# Mutational analysis of a minibinder against a Myxococcales helix-turn-helix regulator

The target was a helix-turn-helix transcriptional regulator from Myxococcales, or possibly one domain of it.

Target sequence: MPKGEDGVCVVERRLALLAGRFRAEILKALEQGEVHFNALKRLTGASANSLTRQVRALEEEGLVTSRRETRWGRNQYALTEAGRRTLAILDAVAKLPGP

Starting binder sequence: SIPAEQMTDDERNAYGEKAFALMNSHQEQLDKKVGPKLPKEYAKLEAKMEKAFKKINRFVEFGGDDKALNNILDSLKSITKDHKALIKKAGN

The predicted pose of the binder on its target:
């Protein structure tokens, strides 16, 4: 298993990212297409402050992106290609047999 | 009308849609009529619009009180006045 500069397994770091509050729920909420902030808040149950932090973290990792339909408009959030692959992996993990 | 603190997410979304539609209408005319002729004035107004956009988006996403809403309304009025003046100055 590859290790980063601090000796921590890359897979372990990635799993820690996805274990953050609401992060898997955010990815799942974006599965069917682009979602505005207030709809994403409703779908995940997150507060506005919590959602902002968690979406930012997912954006920094390249799993979520945002855009505006017009020059002045509400942000829409979507999965990136990497975000879609990550969600598929999470779905597969959920199907693993228990110990 | 409903006090700002009591607006639902849907009501704030609708408010934001109306405000952004106005700003996009201004932007279209600025791009066509002002930008080529008065680039410094165009940039100044666009910066003011960016500040207003941040206030509106914050209100839509986080809510706010009547003071926050009135601040947004004053900004939109100021932008509309500046827009009209720049359209005239760019000339016909």

None of these binders was made or tested, and all structures and binding effects are computed predictions.

## 1. D74S

Asp74, in the binder's third helix, had no lasting contact with the target. Carrying D74S, the binder was predicted to bind about as readily as before. Serine made no contact either, so the charge here probably mattered little to the interface. The starting sequence remained the working design.

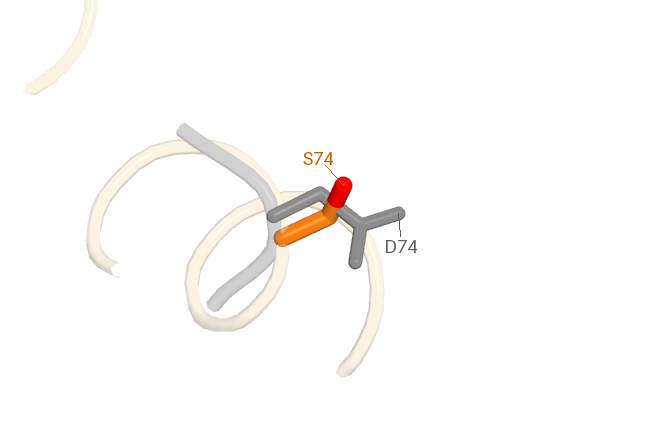
D74S, with the old side chain in gray and the new in orange; target residues, blue in the close-ups, are too distant to appear. Only one of the repeated predictions is pictured each time, with dashes for its possible hydrogen bonds; only those that persist from model to model count as bonds in the text.

## 2. E46D+F62L

In the binder's second helix, Glu46 formed a salt bridge with target Arg71, and Phe62 rested against target Ala48 and Asn49. E46D+F62L produced much weaker predicted binding and was dropped. No reliable bound arrangement emerged. Both mutations shortened a contacting side chain, but this variant could not separate their effects.

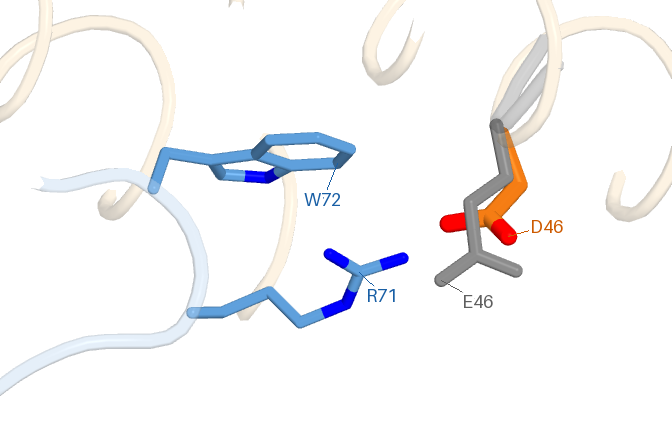
E46D beside target Arg71 and Trp72, with the variant superimposed on the earlier design's pose.

## 3. N13H+F62Y

Asn13, in the binder's first helix, hydrogen-bonded to target Asn38 and Arg74 and lay against the latter, while Phe62 met target Ala48 and Asn49. In the N13H+F62Y variant, the modelled association was far weaker than in the working design, which was retained.

His13 kept the contacts with Arg74 but lost the bond to Asn38. Tyr62 preserved the ring's packing and added a hydrogen bond to target Thr52. Losing the Asn38 bond or accommodating the new hydroxyl may have been costly, although neither mutation could be blamed individually.

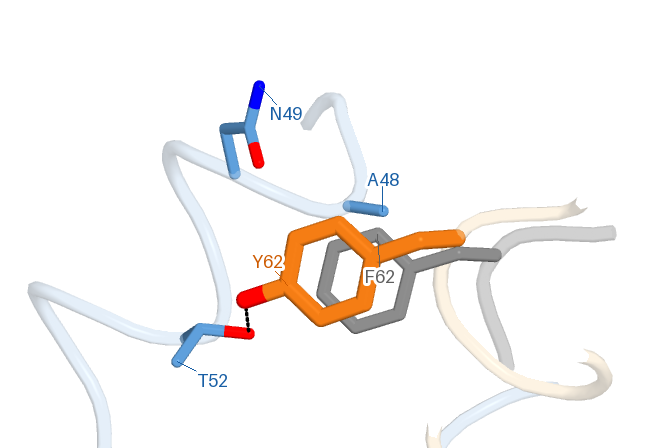
F62Y with target Ala48, Asn49 and Thr52.

## 4. F62L

This variant changed only binder Phe62, the ring covering target Ala48 and Asn49. The predicted verdict on F62L was much worse binding, and it was set aside. The binder found no dependable placement, suggesting that leucine, though hydrophobic, could not replace the broad, flat ring. F62L was thus sufficient to account for the result of variant 2, leaving the effect of E46D unknown.

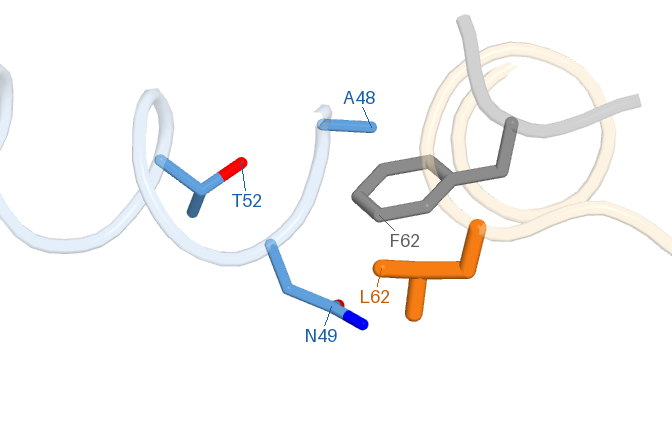
F62L near target Ala48, Asn49 and Thr52, with the variant overlaid on the earlier design's pose.

## 5. D9E

Asp9, in the binder's first helix, lay against target Asn38 and paired with target Lys41. Assessed against the target, D9E showed a loss in predicted affinity and was not kept. Glu9 formed salt bridges with both Lys41 and Arg42 but no longer touched Asn38. The close fit of the shorter acid was probably worth more than another exposed ion pair on a flexible side chain.

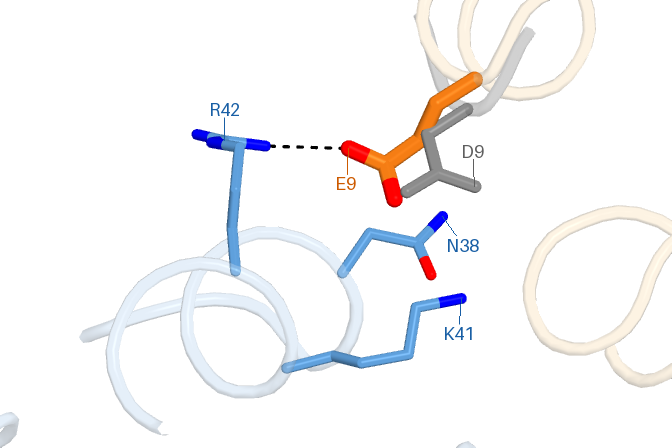
D9E with target Asn38, Lys41 and Arg42.

## 6. F53V

Phe53, in the binder's second helix, contacted target Arg68 on a strand and Trp72 and Gly73 in the adjoining loop. With F53V, the binder was expected to engage the target far less readily, so the working design stood. No trustworthy complex was obtained from which to read a cause. One possibility is that valine, which branches close to the backbone, sat poorly in this helix.

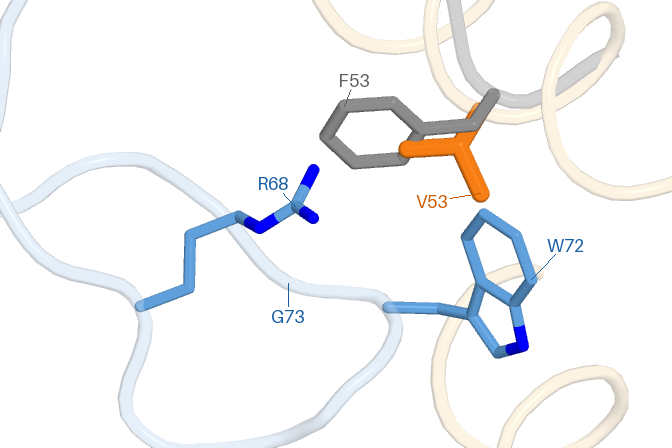
F53V near target Arg68, Trp72 and Gly73, with the variant placed on the earlier design's pose.

## 7. N13D+K54E

Binder Asn13 hydrogen-bonded to target Asn38 and Arg74, whereas Lys54, in the second helix, had no persistent target contact. N13D+K54E yielded tighter predicted binding and became the working design.

Asp13 kept the bond to Asn38, lay against both partners and formed a salt bridge with Arg74. Glu54 remained out of contact. Elsewhere, binder Asp10 paired with target Arg42, and binder Glu61 gained a backbone hydrogen bond with target Lys41. Aspartate offered asparagine's shape with a complementary charge, but both mutations also made the binder more negative toward a basic surface, so either could have contributed.

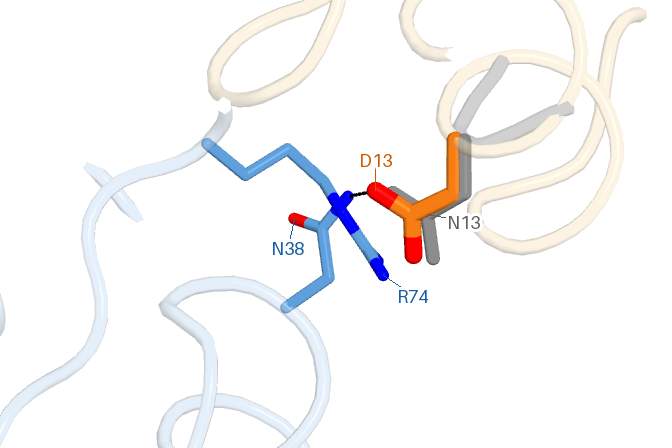
N13D with target Asn38 and Arg74.

## 8. N24Y

Asn24, in the binder's first helix, lay against target Trp72 and hydrogen-bonded to its backbone and to Thr70. The N24Y variant was predicted to hold the target more weakly than the working design and was discarded.

Tyr24 only grazed those residues, and binder Gln27 lost its packing against target Arg71. New contacts from binder Glu46 to Arg71 and from binder Glu61 to target Asn75 apparently did not compensate. The small amide seemed better suited than a bulky ring to bonding with the loop's edge.

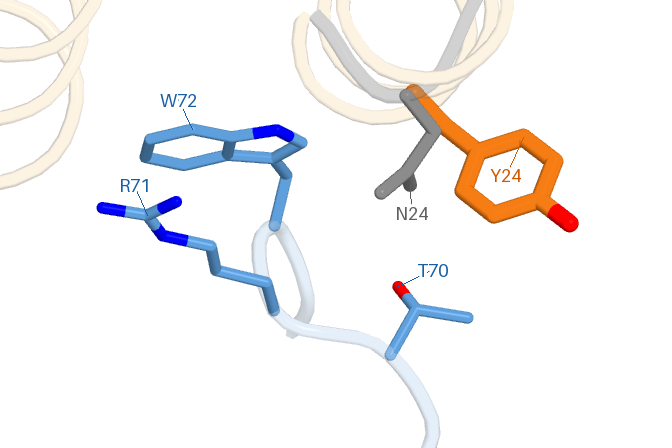
N24Y with target Thr70, Arg71 and Trp72.

## 9. E17Y+M23D

Along the binder's first helix, Glu17 lay against target Arg74 in a salt bridge, and Met23 touched target Trp72. For E17Y+M23D, the computed judgement was much poorer binding, and neither mutation was retained. The binder adopted a different pose, in which neither new residue kept a target contact. Removing the acid beside an arginine and placing a charge beside a tryptophan were both plausible causes.

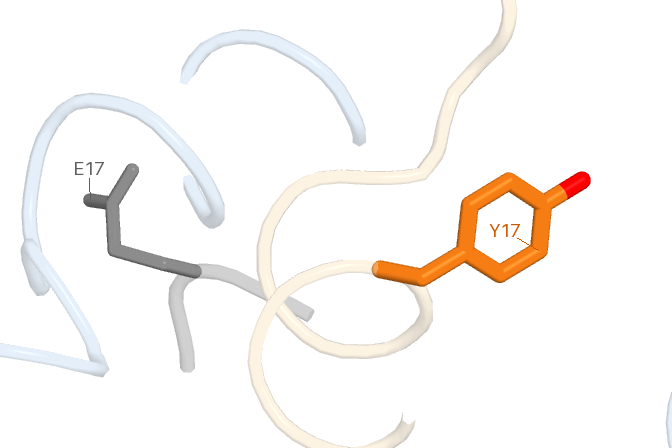
E17Y, with the old binder superimposed on the new pose and no target residue near enough to draw.

## 10. F20R

Phe20, in the binder's first helix, spanned target Trp72, Gly73 and Arg74. F20R showed a large drop in computed affinity and was not carried forward. The binder settled in another pose, with Arg20 paired to target Glu25, outside the original site. A positive charge was probably unwelcome where a nonpolar ring had lain beside Arg74.

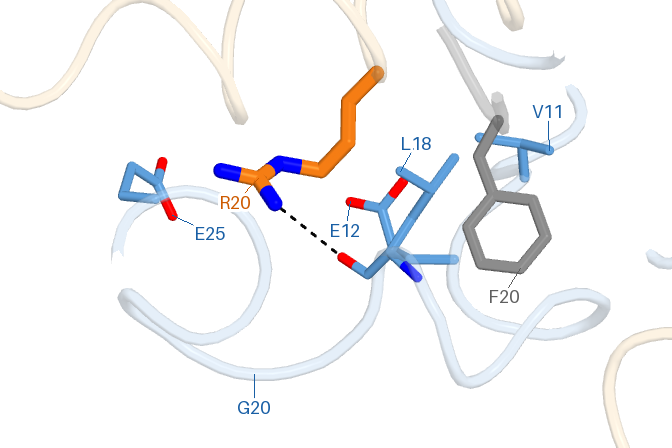
F20R with target Val11, Glu12, Leu18, Gly20 and Glu25, with the old binder overlaid on the new pose.

## 11. D13Q+V60Y

Binder Asp13 linked target Asn38 and Arg74, and Val60, in the second helix, made a backbone hydrogen bond with Asn38. Bearing D13Q+V60Y, the binder was predicted to associate much less readily, leaving the working design unchanged.

Gln13 still touched and hydrogen-bonded to Arg74 but lost the salt bridge and its hold on Asn38. Tyr60 lay against both residues and bonded to Arg74, without the former backbone bond. The Asp10 and Glu61 interactions gained in variant 7 also disappeared. Two larger side chains may have crowded this polar cluster, although their shares could not be separated.

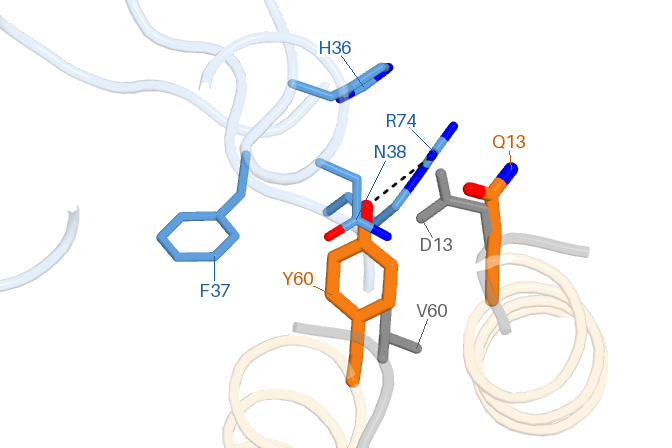
D13Q+V60Y with target His36, Phe37, Asn38 and Arg74.

## 12. F53A

Binder Phe53 lay across target Arg68, Trp72 and Gly73. F53A gave stronger predicted binding and was adopted into the working design.

Ala53 touched only Trp72, but its neighbours gained contacts. Binder Glu50 paired with target Arg68, Asn57 hydrogen-bonded to the backbone of target Gly73, and Glu61 bonded to target Asn75 while losing its backbone bond with Lys41. Removing the ring may have let these polar groups reach their partners. Valine's result therefore probably reflected its branched shape rather than a need for phenylalanine, since alanine is smaller still and favors helices.

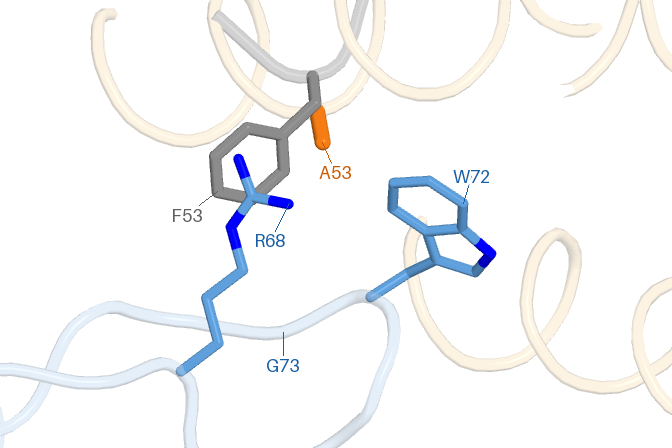
F53A with target Arg68, Trp72 and Gly73.

## 13. E61T

Glu61, in the binder's second helix, rested on target Phe37 and hydrogen-bonded to target Asn75. In the E61T variant, the predicted interaction was weaker than in the working design, so glutamate stayed. Thr61 still touched Phe37 but lost the bond to Asn75, probably because it was too short to serve both partners.

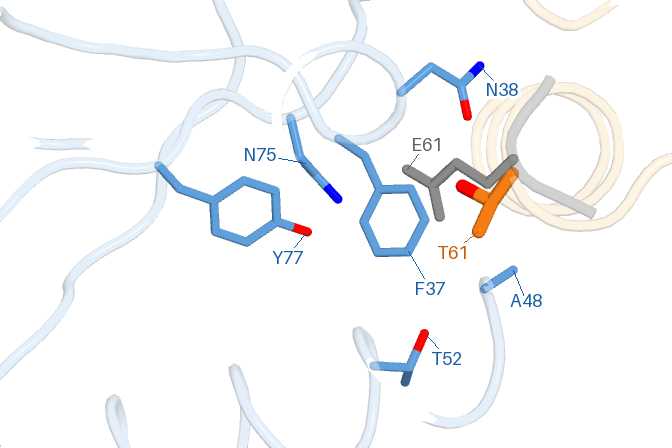
E61T with target Phe37, Asn38, Ala48, Thr52, Asn75 and Tyr77.

## 14. F20R

F20R was next examined in the design containing Ala53, where binder Phe20 still covered target Trp72, Gly73 and Arg74. The prediction was much worse binding, and phenylalanine was kept.

This time Arg20 occupied the ring's place against the same residues. However, binder Asp13 lost its salt bridge and packing with Arg74, and binder Glu17 lost its packing there too. The added positive charge likely disturbed Arg74 and the acids holding it.

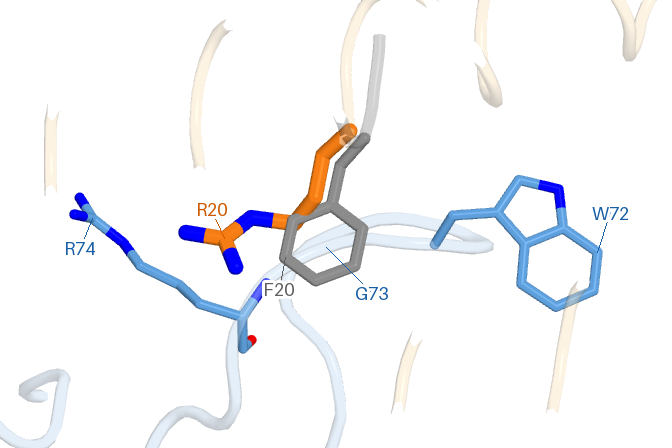
F20R with target Trp72, Gly73 and Arg74.

## 15. M23Y

Binder Met23 was one of several residues surrounding target Trp72. M23Y showed a steep fall in expected affinity and was not adopted. No convincing bound structure emerged, so contacts offered no explanation. Together with variant 9, this suggested that a flexible, nonpolar side chain suited Trp72 better than a rigid ring or a charge, although M23D was never examined alone.

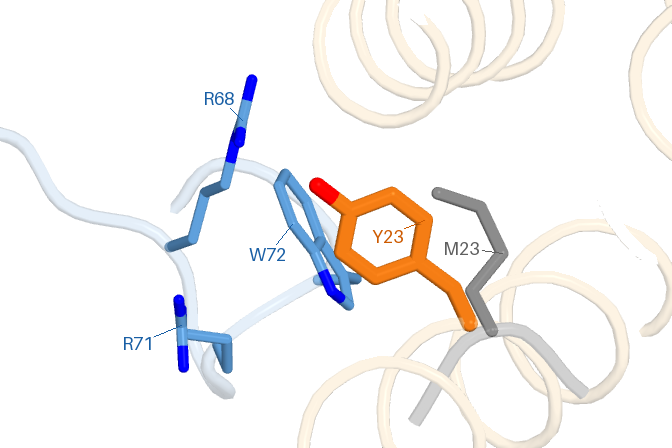
M23Y near target Arg68, Arg71 and Trp72, with the variant superimposed on the earlier design's pose.

## 16. D31S

Asp31, in the binder's first helix, formed a salt bridge with target Arg71 in the working design. With D31S, the binder was predicted to bind much as before, and the mutation was not retained. Ser31 made no lasting contact, and binder Asp13 lost its packing against target Arg74. The lost bridge probably contributed little, perhaps because binder Glu46 also paired with Arg71.

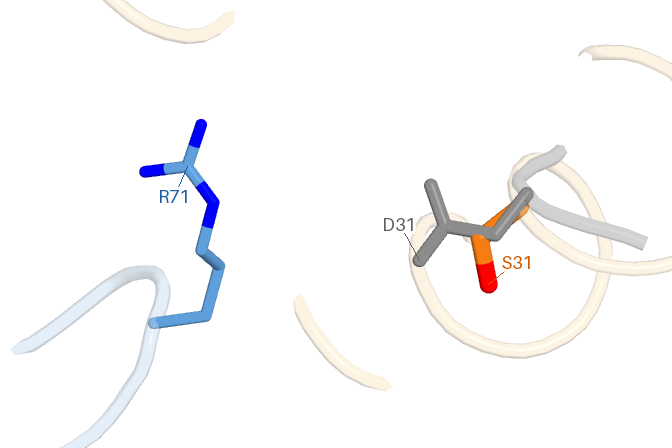
D31S with target Arg71.

## The final design

The best design was variant 12, carrying N13D+F53A+K54E. It was predicted to bind far better than the starting sequence, and its interface was modelled with confidence.

Final binder sequence: SIPAEQMTDDERDAYGEKAFALMNSHQEQLDKKVGPKLPKEYAKLEAKMEKAAEKINRFVEFGGDDKALNNILDSLKSITKDHKALIKKAGN

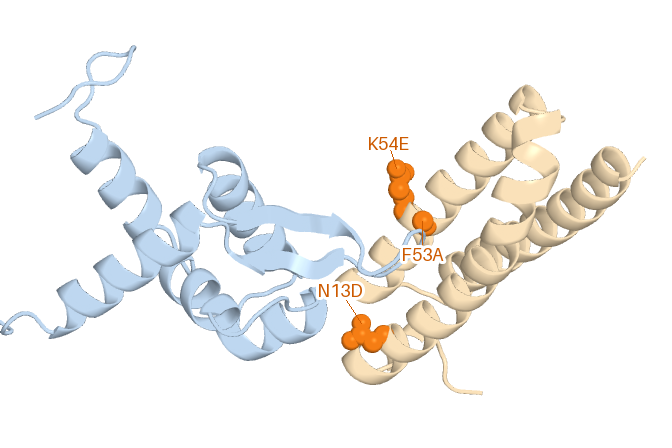
The final complex, with the target in pale blue, the binder in pale orange and side chains that differ from the start as orange spheres.

## What the predictions favor

The predictions favored a binder that enclosed the target's Trp72 loop. On the binder, this meant an aromatic ring at position 20, flexible methionine at 23, a small hydrogen-bonding amide at 24 and alanine at 53, supported by Gln27, Met49 and Asn57. At a second patch, binder Phe62 supplied a flat ring against target Ala48 and Asn49, and Glu61 had the length to reach both target Phe37 and Asn75.

Acids suited the surrounding basic residues. Binder Asp9 and Asp10 met target Lys41 and Arg42, Asp13 and Glu17 met Arg74, Glu46 met Arg71, and Glu50 met Arg68. Short side chains that kept contact with target Asn38 appeared preferable at binder positions 9 and 13, although position 13 was only changed in pairs. Binder positions 31 and 74 tolerated serine.

The predictions argued against arginine at binder position 20, tyrosine at 23 or 24, valine at 53, threonine at 61 and leucine at 62, and against lengthening the acid at 9 merely to gain another salt bridge.